# Fitting a nanobody to the helical face of an acylphosphatase

The target was an acylphosphatase from Beijerinckiaceae, a small enzyme of a family that hydrolyzes acyl phosphates. Its site lay mostly along two helices and their adjoining loops.

Target sequence: MSERALHVRVTGRVQGVNYRNFTVTAARGLAVEGWVRNCEDGSVEAALRGPGQALSDLIGIMRKGPPQGQVDDLEVRSADHGAAAEPPRDAYVF

Starting nanobody: QVQLQESGGGLVQAGGSLRLSCAASGSISGDAPMGWYRQAPGKQREFVAISNMGVTFYAGSVKGRFTISRDNAKNTVYLQMNSLEPEDTAVYYCNVVQGRVLYWGQGTQVTVSA

Folding the sequences together gives this model.
């Protein structure tokens, strides 16, 4: 099983709309590890680690976002595998 | 603790339909994510569908044929499977995330004959 690590940045109406919890619950259902946090510029960022298909499924779910939110853009980049295991203090961990 | 029990599997001919149920024991919040996964012999378990805070998402291979739905009064999630194909043959599992814990059911066999 090949494991991938990704960094995701989400813009739009994504803070104050339960986006982090929406992401955490979806990630746990898919057995994706990592974290998600609110950024000072109003965006949300996440570091994800897991099987490539599970990451693709989670990103699809994150593009939809919770009912109260509006995702304008979601940017994905490759990340170091250790990034998902080193959550910032203010991150929600999954 | 949450325990999950799947039912509704069986043998069906291609083109047919089945409705799977997954009943949860104990209290789960109405917005707890519940999902369906499947594993065919010799393959890795794959995602099928999820209901998360009322938002549904489907694997591409089942989109348009399968529908996840939820009855919070019965603590039950359903998977309506239409236009079944032999490639849908698998053990189907449900799960839920409650209180940061992932719970799995025991699985129900779906067999689709040509």
């Amino acid at each position: 099983m090949s494991e991938r690590a990704l960094h995701v940045r989400v813009t739009g109406r994504v803070q104050g709309v339960n986006y982090r919890n929406f992401t955490v619950t979806a990630a746990r259902g898919l057995a994706v590890e990592g974290w998600v946090r609110n950024c000072e510029d109003g965006s949300v960022e996440a570091a994800l680690r897991g099987p490539g298909q599970a990451l693709s499924d989670l990103i699809g779910i994150m593009r939809k976002g919770p009912p109260q939110g509006q995702v304008d853009d979601l940017e994905v980049r490759s990340a170091d595998h250790g990034a998902a295991a080193e959550p910032p203090r203010d991150a929600y961990v999954f | 603790q949450v325990q999950l029990q799947e039912s509704g599997g069986g043998l069906v001919q291609a083109g047919g339909s089945l409705r799977l149920s997954c009943a949860a024991s104990g209290s789960i919040s109405g917005d707890a994510p519940m999902g369906w996964y499947r594993q065919a012999p010799g393959k890795q378990r794959e995602f099928v569908a999820i209901s998360n805070m009322g938002v549904t998402f489907y694997a591409g291979s089942v989109k348009g044929r399968f529908t996840i739905s939820r009855d919070n009064a019965k603590n039950t999630v359903y998977l309506q499977m239409n236009s079944l194909e032999p490639e849908d043959t698998a053990v189907y599992y449900c799960n839920v995330v409650q209180g940061r814990v992932l719970y799995w059911g025991q699985g129900t066999q779906v067999t689709v004959s040509a």

Numbering runs sequentially along each chain rather than following an antibody scheme. All structures and binding outcomes here were computed, and none was checked by experiment.

At the start, the binder's CDR2 lay against target residues including Phe22, Ile61 and Lys64, and CDR3 against Arg28. From the framework, Tyr37 hydrogen-bonded to the backbone of target Gly29, and Phe47 rested on target Leu30 and Asp57. Each candidate was built from, and compared with, the best design so far, called the working design.

## CDR2 and CDR3 along the first helix

Probably, going by the model, M53I/V97H/L102W left the binder holding the target far less tightly. Met53 had rested on target Asn21 and Phe22, Val97 on Arg28, and Leu102 had grazed Arg28 and Gly29. The candidate had no reliable pose, so no single substitution could be blamed.

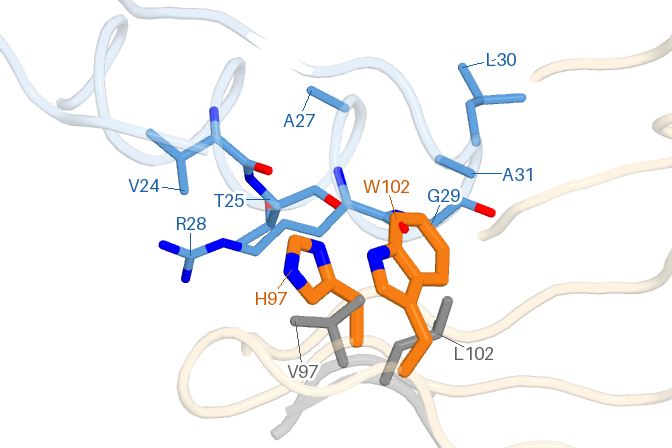
L102W and V97H overlaid on the earlier pose near target Arg28 and Gly29, with old side chains gray, new ones orange and target residues blue. Throughout, dashed lines are the polar contacts of just the one model drawn; the description keeps to bonds found in a majority of the models.

Adding N52A was expected to make binding much weaker. Asn52 had lain against target Phe22 and hydrogen-bonded to its backbone and to Thr25. With alanine, no dependable pose emerged, perhaps because a methyl group could neither make those bonds nor fill the space.

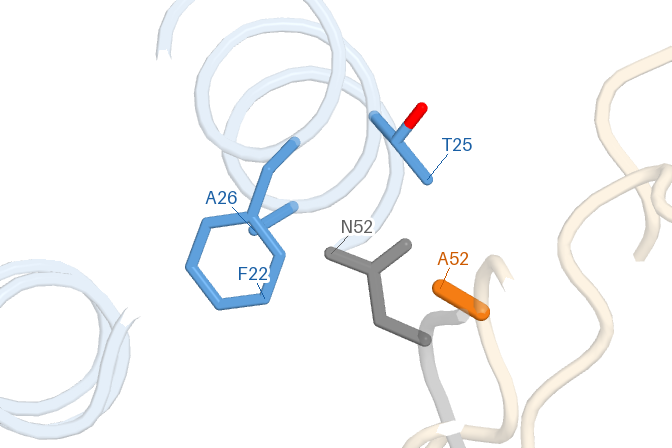
N52A beside target Phe22, Thr25 and Ala26.

With N95L in place, predicted binding rose. Asn95 had only brushed target Gly29, whereas leucine settled against it. Glycine leaves the helix backbone exposed, which plausibly suited a nonpolar cover. Binder Asn52 also reached target Ala26 and Gly99 gained a backbone hydrogen bond to Arg28, while Ile50 left Ile61 and Met53 left Asn21. This became the working design.

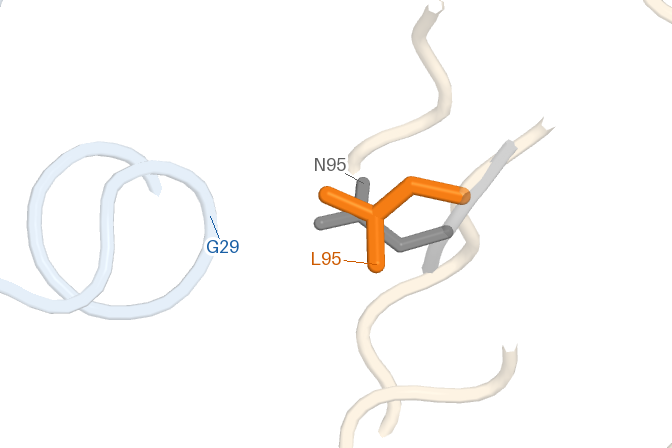
N95L next to target Gly29.

## Position 57 and the second helix

N52P/M53S/F57Y/L95N probably left the binder far weaker, as modelled. It removed Asn52's hydrogen-bonding amide, shortened the side chain on target Asn18 and Phe22, and undid the leucine at Gly29. It also added a hydroxyl to the ring lying across target Asp57, Gly60, Ile61 and Lys64. No trustworthy pose remained to separate these effects.

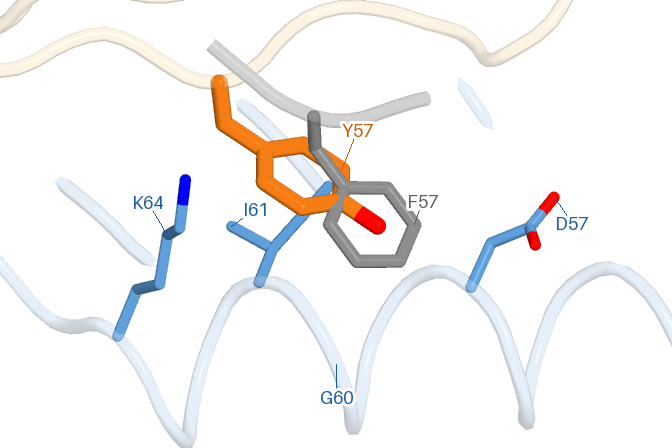
F57Y with target Asp57, Gly60, Ile61 and Lys64.

Adding I50V/V55K/F57W/R100K was predicted to weaken binding greatly, and the model could not place the binder with confidence. Lysine may have been unwelcome where Val55 had touched target Phe22, Pro67 and the positively charged Lys64. Lys100 also kept a like charge where Arg100 had met target Arg28 and bonded to Val93's backbone.

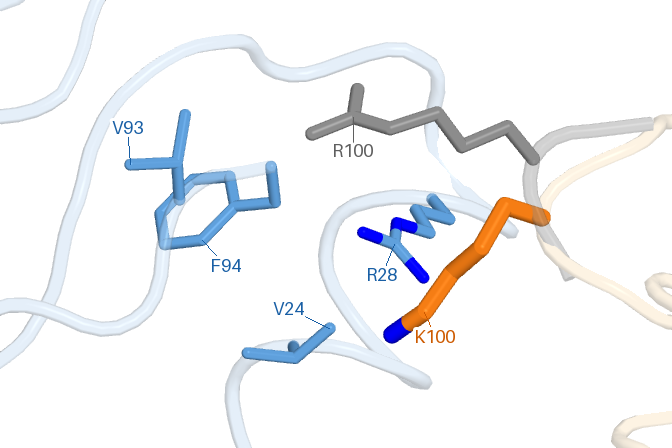
R100K overlaid on the earlier pose near target Arg28 and Val93.

With P33L/F57Y/L95W/G99P in place, computed binding fell steeply. Leu33 added target Ala26 to its Thr25 contact, and Trp95 still covered Gly29. However, Tyr57 lost target Lys64, and Pro99, which has no backbone NH, lost the hydrogen bond to Arg28. Which change mattered most was unclear.

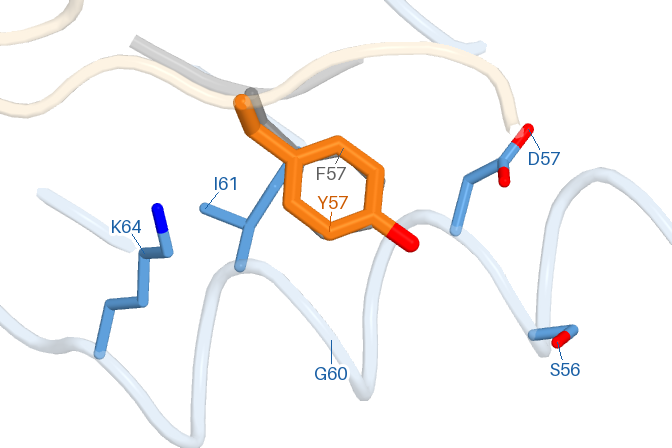
F57Y beside target Asp57, Gly60, Ile61 and Lys64.

## Around target Phe22 and Arg28

In the model, M53F/G99D/L102R probably left the binder gripping more tightly. Phe53 kept methionine's contacts with target Asn18 and Phe22 and added Asn21 and Thr25, as a broad ring could. Arg102 hydrogen-bonded to the backbone of target Arg28 and lay on Ala31, where leucine had made only glancing contact with Arg28. Asp99 gave up glycine's hydrogen bond. No substitution could be credited alone, and all three entered the working design.

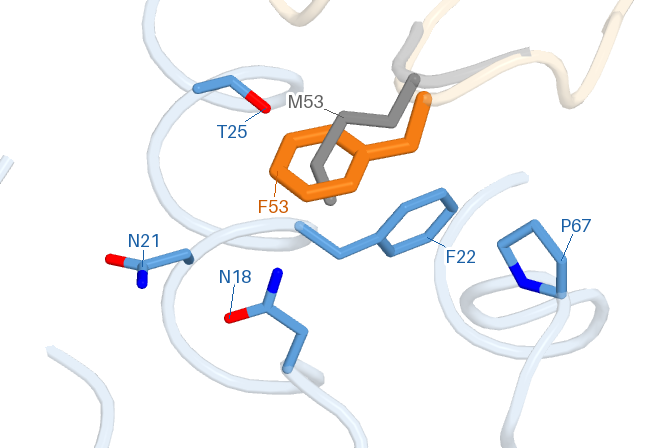
M53F among target Asn18, Asn21, Phe22 and Thr25.

Adding G30S/N52F/V55L was expected to make binding about the same. Phe52 covered target Phe22, Thr25 and Ala26 without asparagine's hydrogen bonds. Leu55 kept target Phe22 and Pro67 but lost Lys64 and Pro66, and binder position 30 stayed out of contact. Binder Phe57 shifted from target Asp57 and Gly60 toward Phe22. New packing may have offset the losses, and the working design was unchanged.

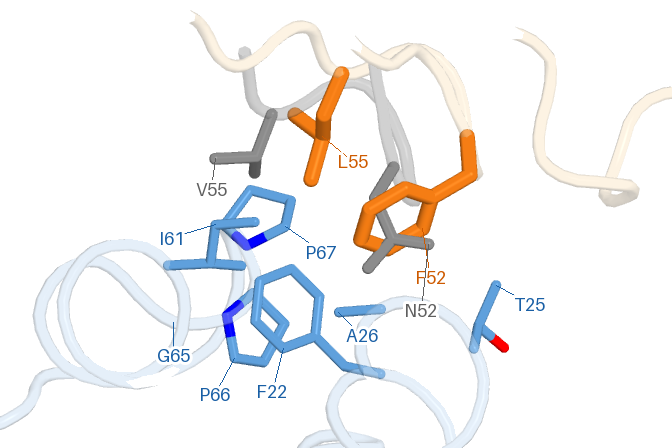
N52F and V55L near target Phe22, Thr25, Ala26 and Pro67.

With N52F alone in place, predicted binding dropped sharply. The ring touched target Phe22, Thr25, Ala26 and Ile61, but the hydrogen bonds were gone, binder Val55 lost Pro66, and Phe57 lost Lys64. The previous candidate suggested that this ring needed an accompanying change, more likely at nearby position 55 than at 30.

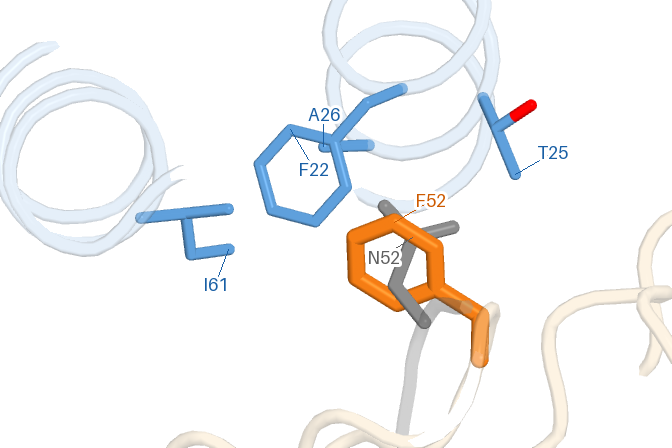
N52F against target Phe22, Thr25, Ala26 and Ile61.

## CDR1 and the neighboring loops

A32D probably left the binder much less tightly bound, according to the prediction. Neither alanine nor aspartate touched the target steadily, yet the binder took a different pose. Direct contacts did not explain the result.

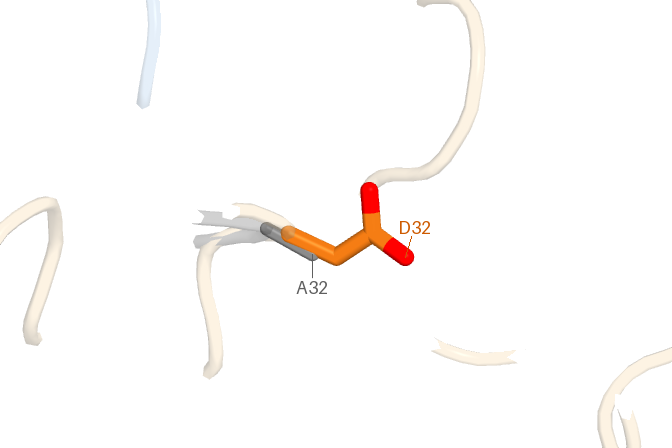
A32D with the old binder laid onto the new pose and no target residue close enough to draw.

Adding P33L/F53H/V55I was expected to make binding far weaker. Leu33 kept target Thr25, and Ile55 lost only Pro66. The more polar His53 held target Phe22 but let go of Asn18, Asn21 and Thr25, while Asn52 lost its bond to Thr25. Thinner coverage of this helix was a plausible cause.

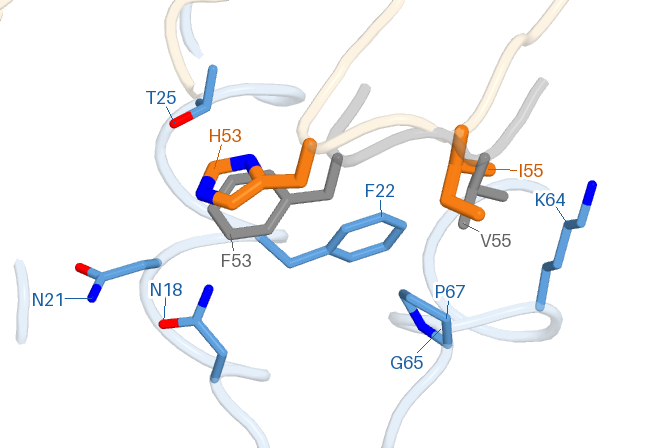
V55I and F53H near target Asn21, Phe22, Thr25 and Pro67.

With L95I in place, modelled binding fell. Isoleucine still touched target Gly29, though binder Val55 lost Pro66. The contacts explained little, but branching closer to the backbone may have fitted this spot less well.

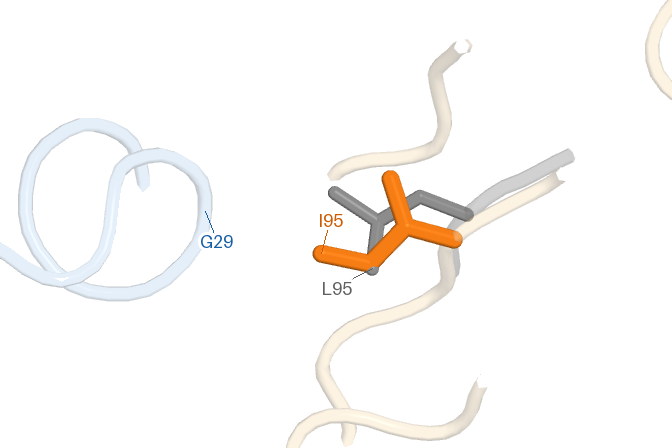
L95I next to target Gly29.

## CDR2 across both helices

N52S/F53W/F57G probably left the binder far looser in the model, with no credible pose. It shortened the hydrogen-bonding residue at 52, enlarged the ring on target Asn21 and Phe22, and removed the ring spanning the second helix. Any of these could have contributed.

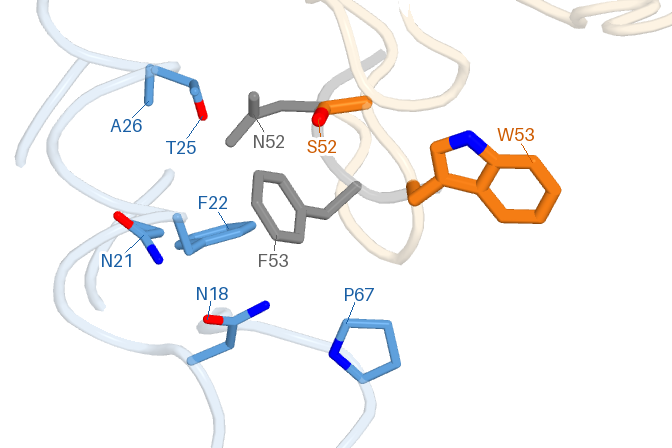
F53W and N52S overlaid on the earlier pose near target Asn21, Phe22 and Thr25.

Adding F57L/L95D/R100I was predicted to make binding much weaker, and the pose became uncertain. Isoleucine removed the like-charge pairing with target Arg28, but aspartate put a charge where leucine had covered Gly29, and position 57 lost its ring over Ile61. Those costs may have hidden any benefit.

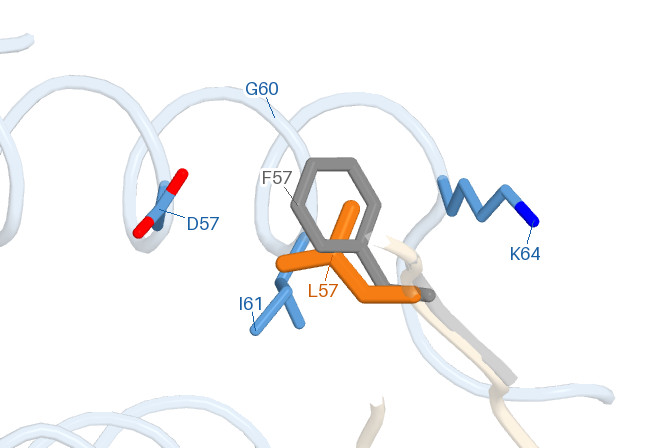
F57L overlaid on the earlier pose near target Asp57, Gly60, Ile61 and Lys64.

With P33H/N52S/T56D/R102D in place, computed binding fell a long way. Pro33 and Asn52 had both met target Thr25, Thr56's backbone had bonded to Lys64, and Arg102 to Arg28's backbone. Although the aspartates might have seemed good partners for those basic residues, no convincing pose appeared.

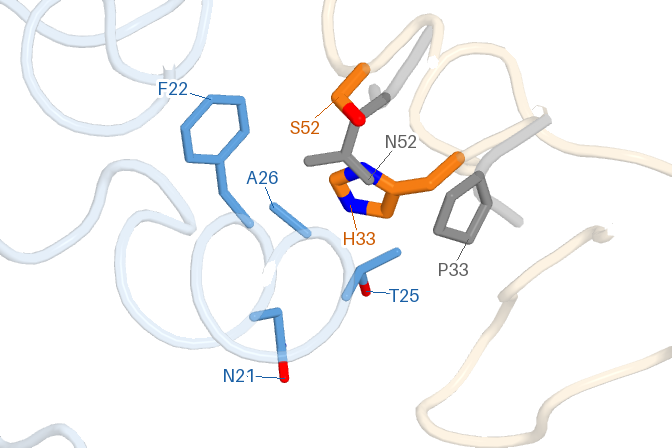
P33H and N52S beside target Phe22, Thr25 and Ala26.

A32D/N52F/V55L/T56G probably left the binder holding on more tightly, as computed. Phe52 again covered target Phe22, Thr25 and Ala26, Leu55 kept only Pro67, and Gly56 lost the bond to Lys64. Binder Ile50 gained target Gly29 and Phe57 moved toward Phe22, while Asp32 made no steady contact. A more flexible loop may have helped seat the ring, though nothing isolated that effect. Despite containing two substitutions that had fared badly alone, this became the working design.

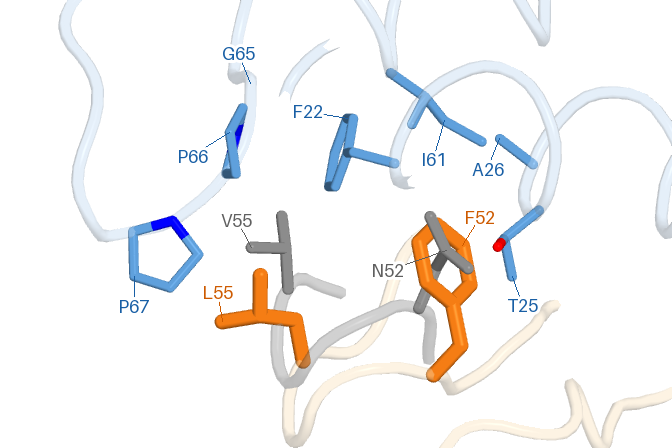
N52F and V55L with target Phe22, Thr25, Ala26 and Pro67.

Adding F52W was expected to weaken binding drastically. Phenylalanine had fitted against target Phe22, Thr25 and Ala26, but tryptophan yielded no reliable pose. Its larger ring was probably too bulky for the space.

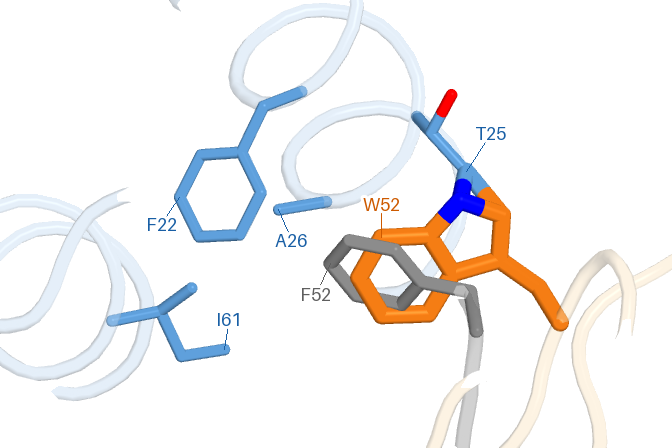
F52W overlaid near target Phe22, Thr25, Ala26 and Ile61.

## What this target wants

The best design carried A32D/N52F/M53F/V55L/T56G/N95L/G99D/L102R. It had a confidently modelled interface and was predicted to bind far better than the start.

Final sequence: QVQLQESGGGLVQAGGSLRLSCAASGSISGDDPMGWYRQAPGKQREFVAISFFGLGFYAGSVKGRFTISRDNAKNTVYLQMNSLEPEDTAVYYCLVVQDRVRYWGQGTQVTVSA

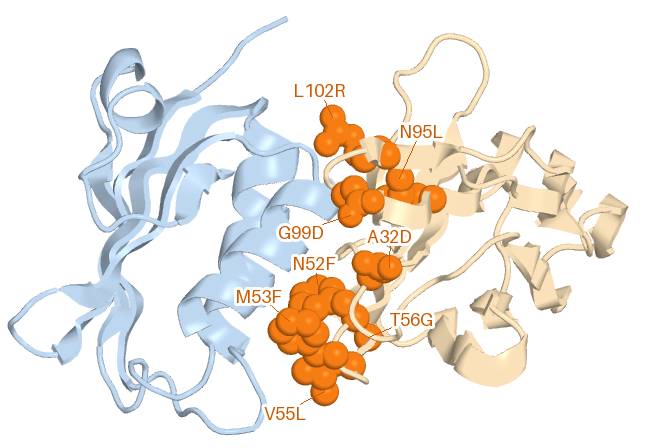
The final complex, with the target pale blue, the binder pale orange and side chains that differ from the start as orange spheres.

The predictions favored an aromatic CDR2 cluster around target Phe22, with binder Phe52 and Phe53 also covering Thr25, and Phe57 reaching Ile61 and Lys64. Position 52 suited either a hydrogen-bonding asparagine or a phenylalanine, the latter only in candidates that also had Leu55. Leucine was the preferred residue at 95, over target Gly29. The best design also had Arg102 bonded to target Arg28's backbone, and retained the contacts of Pro33 with Thr25, Val97 with Arg28, Tyr37 with Gly29, and Phe47 with Leu30 and Asp57.

The predictions argued against alanine or tryptophan at 52, isoleucine or asparagine at 95, and introducing Phe52 or Asp32 alone. Every candidate that replaced Phe57 also fared poorly, although each carried other substitutions. Overall, they favored closely fitted nonpolar side chains on these helices, chosen together with their neighbors.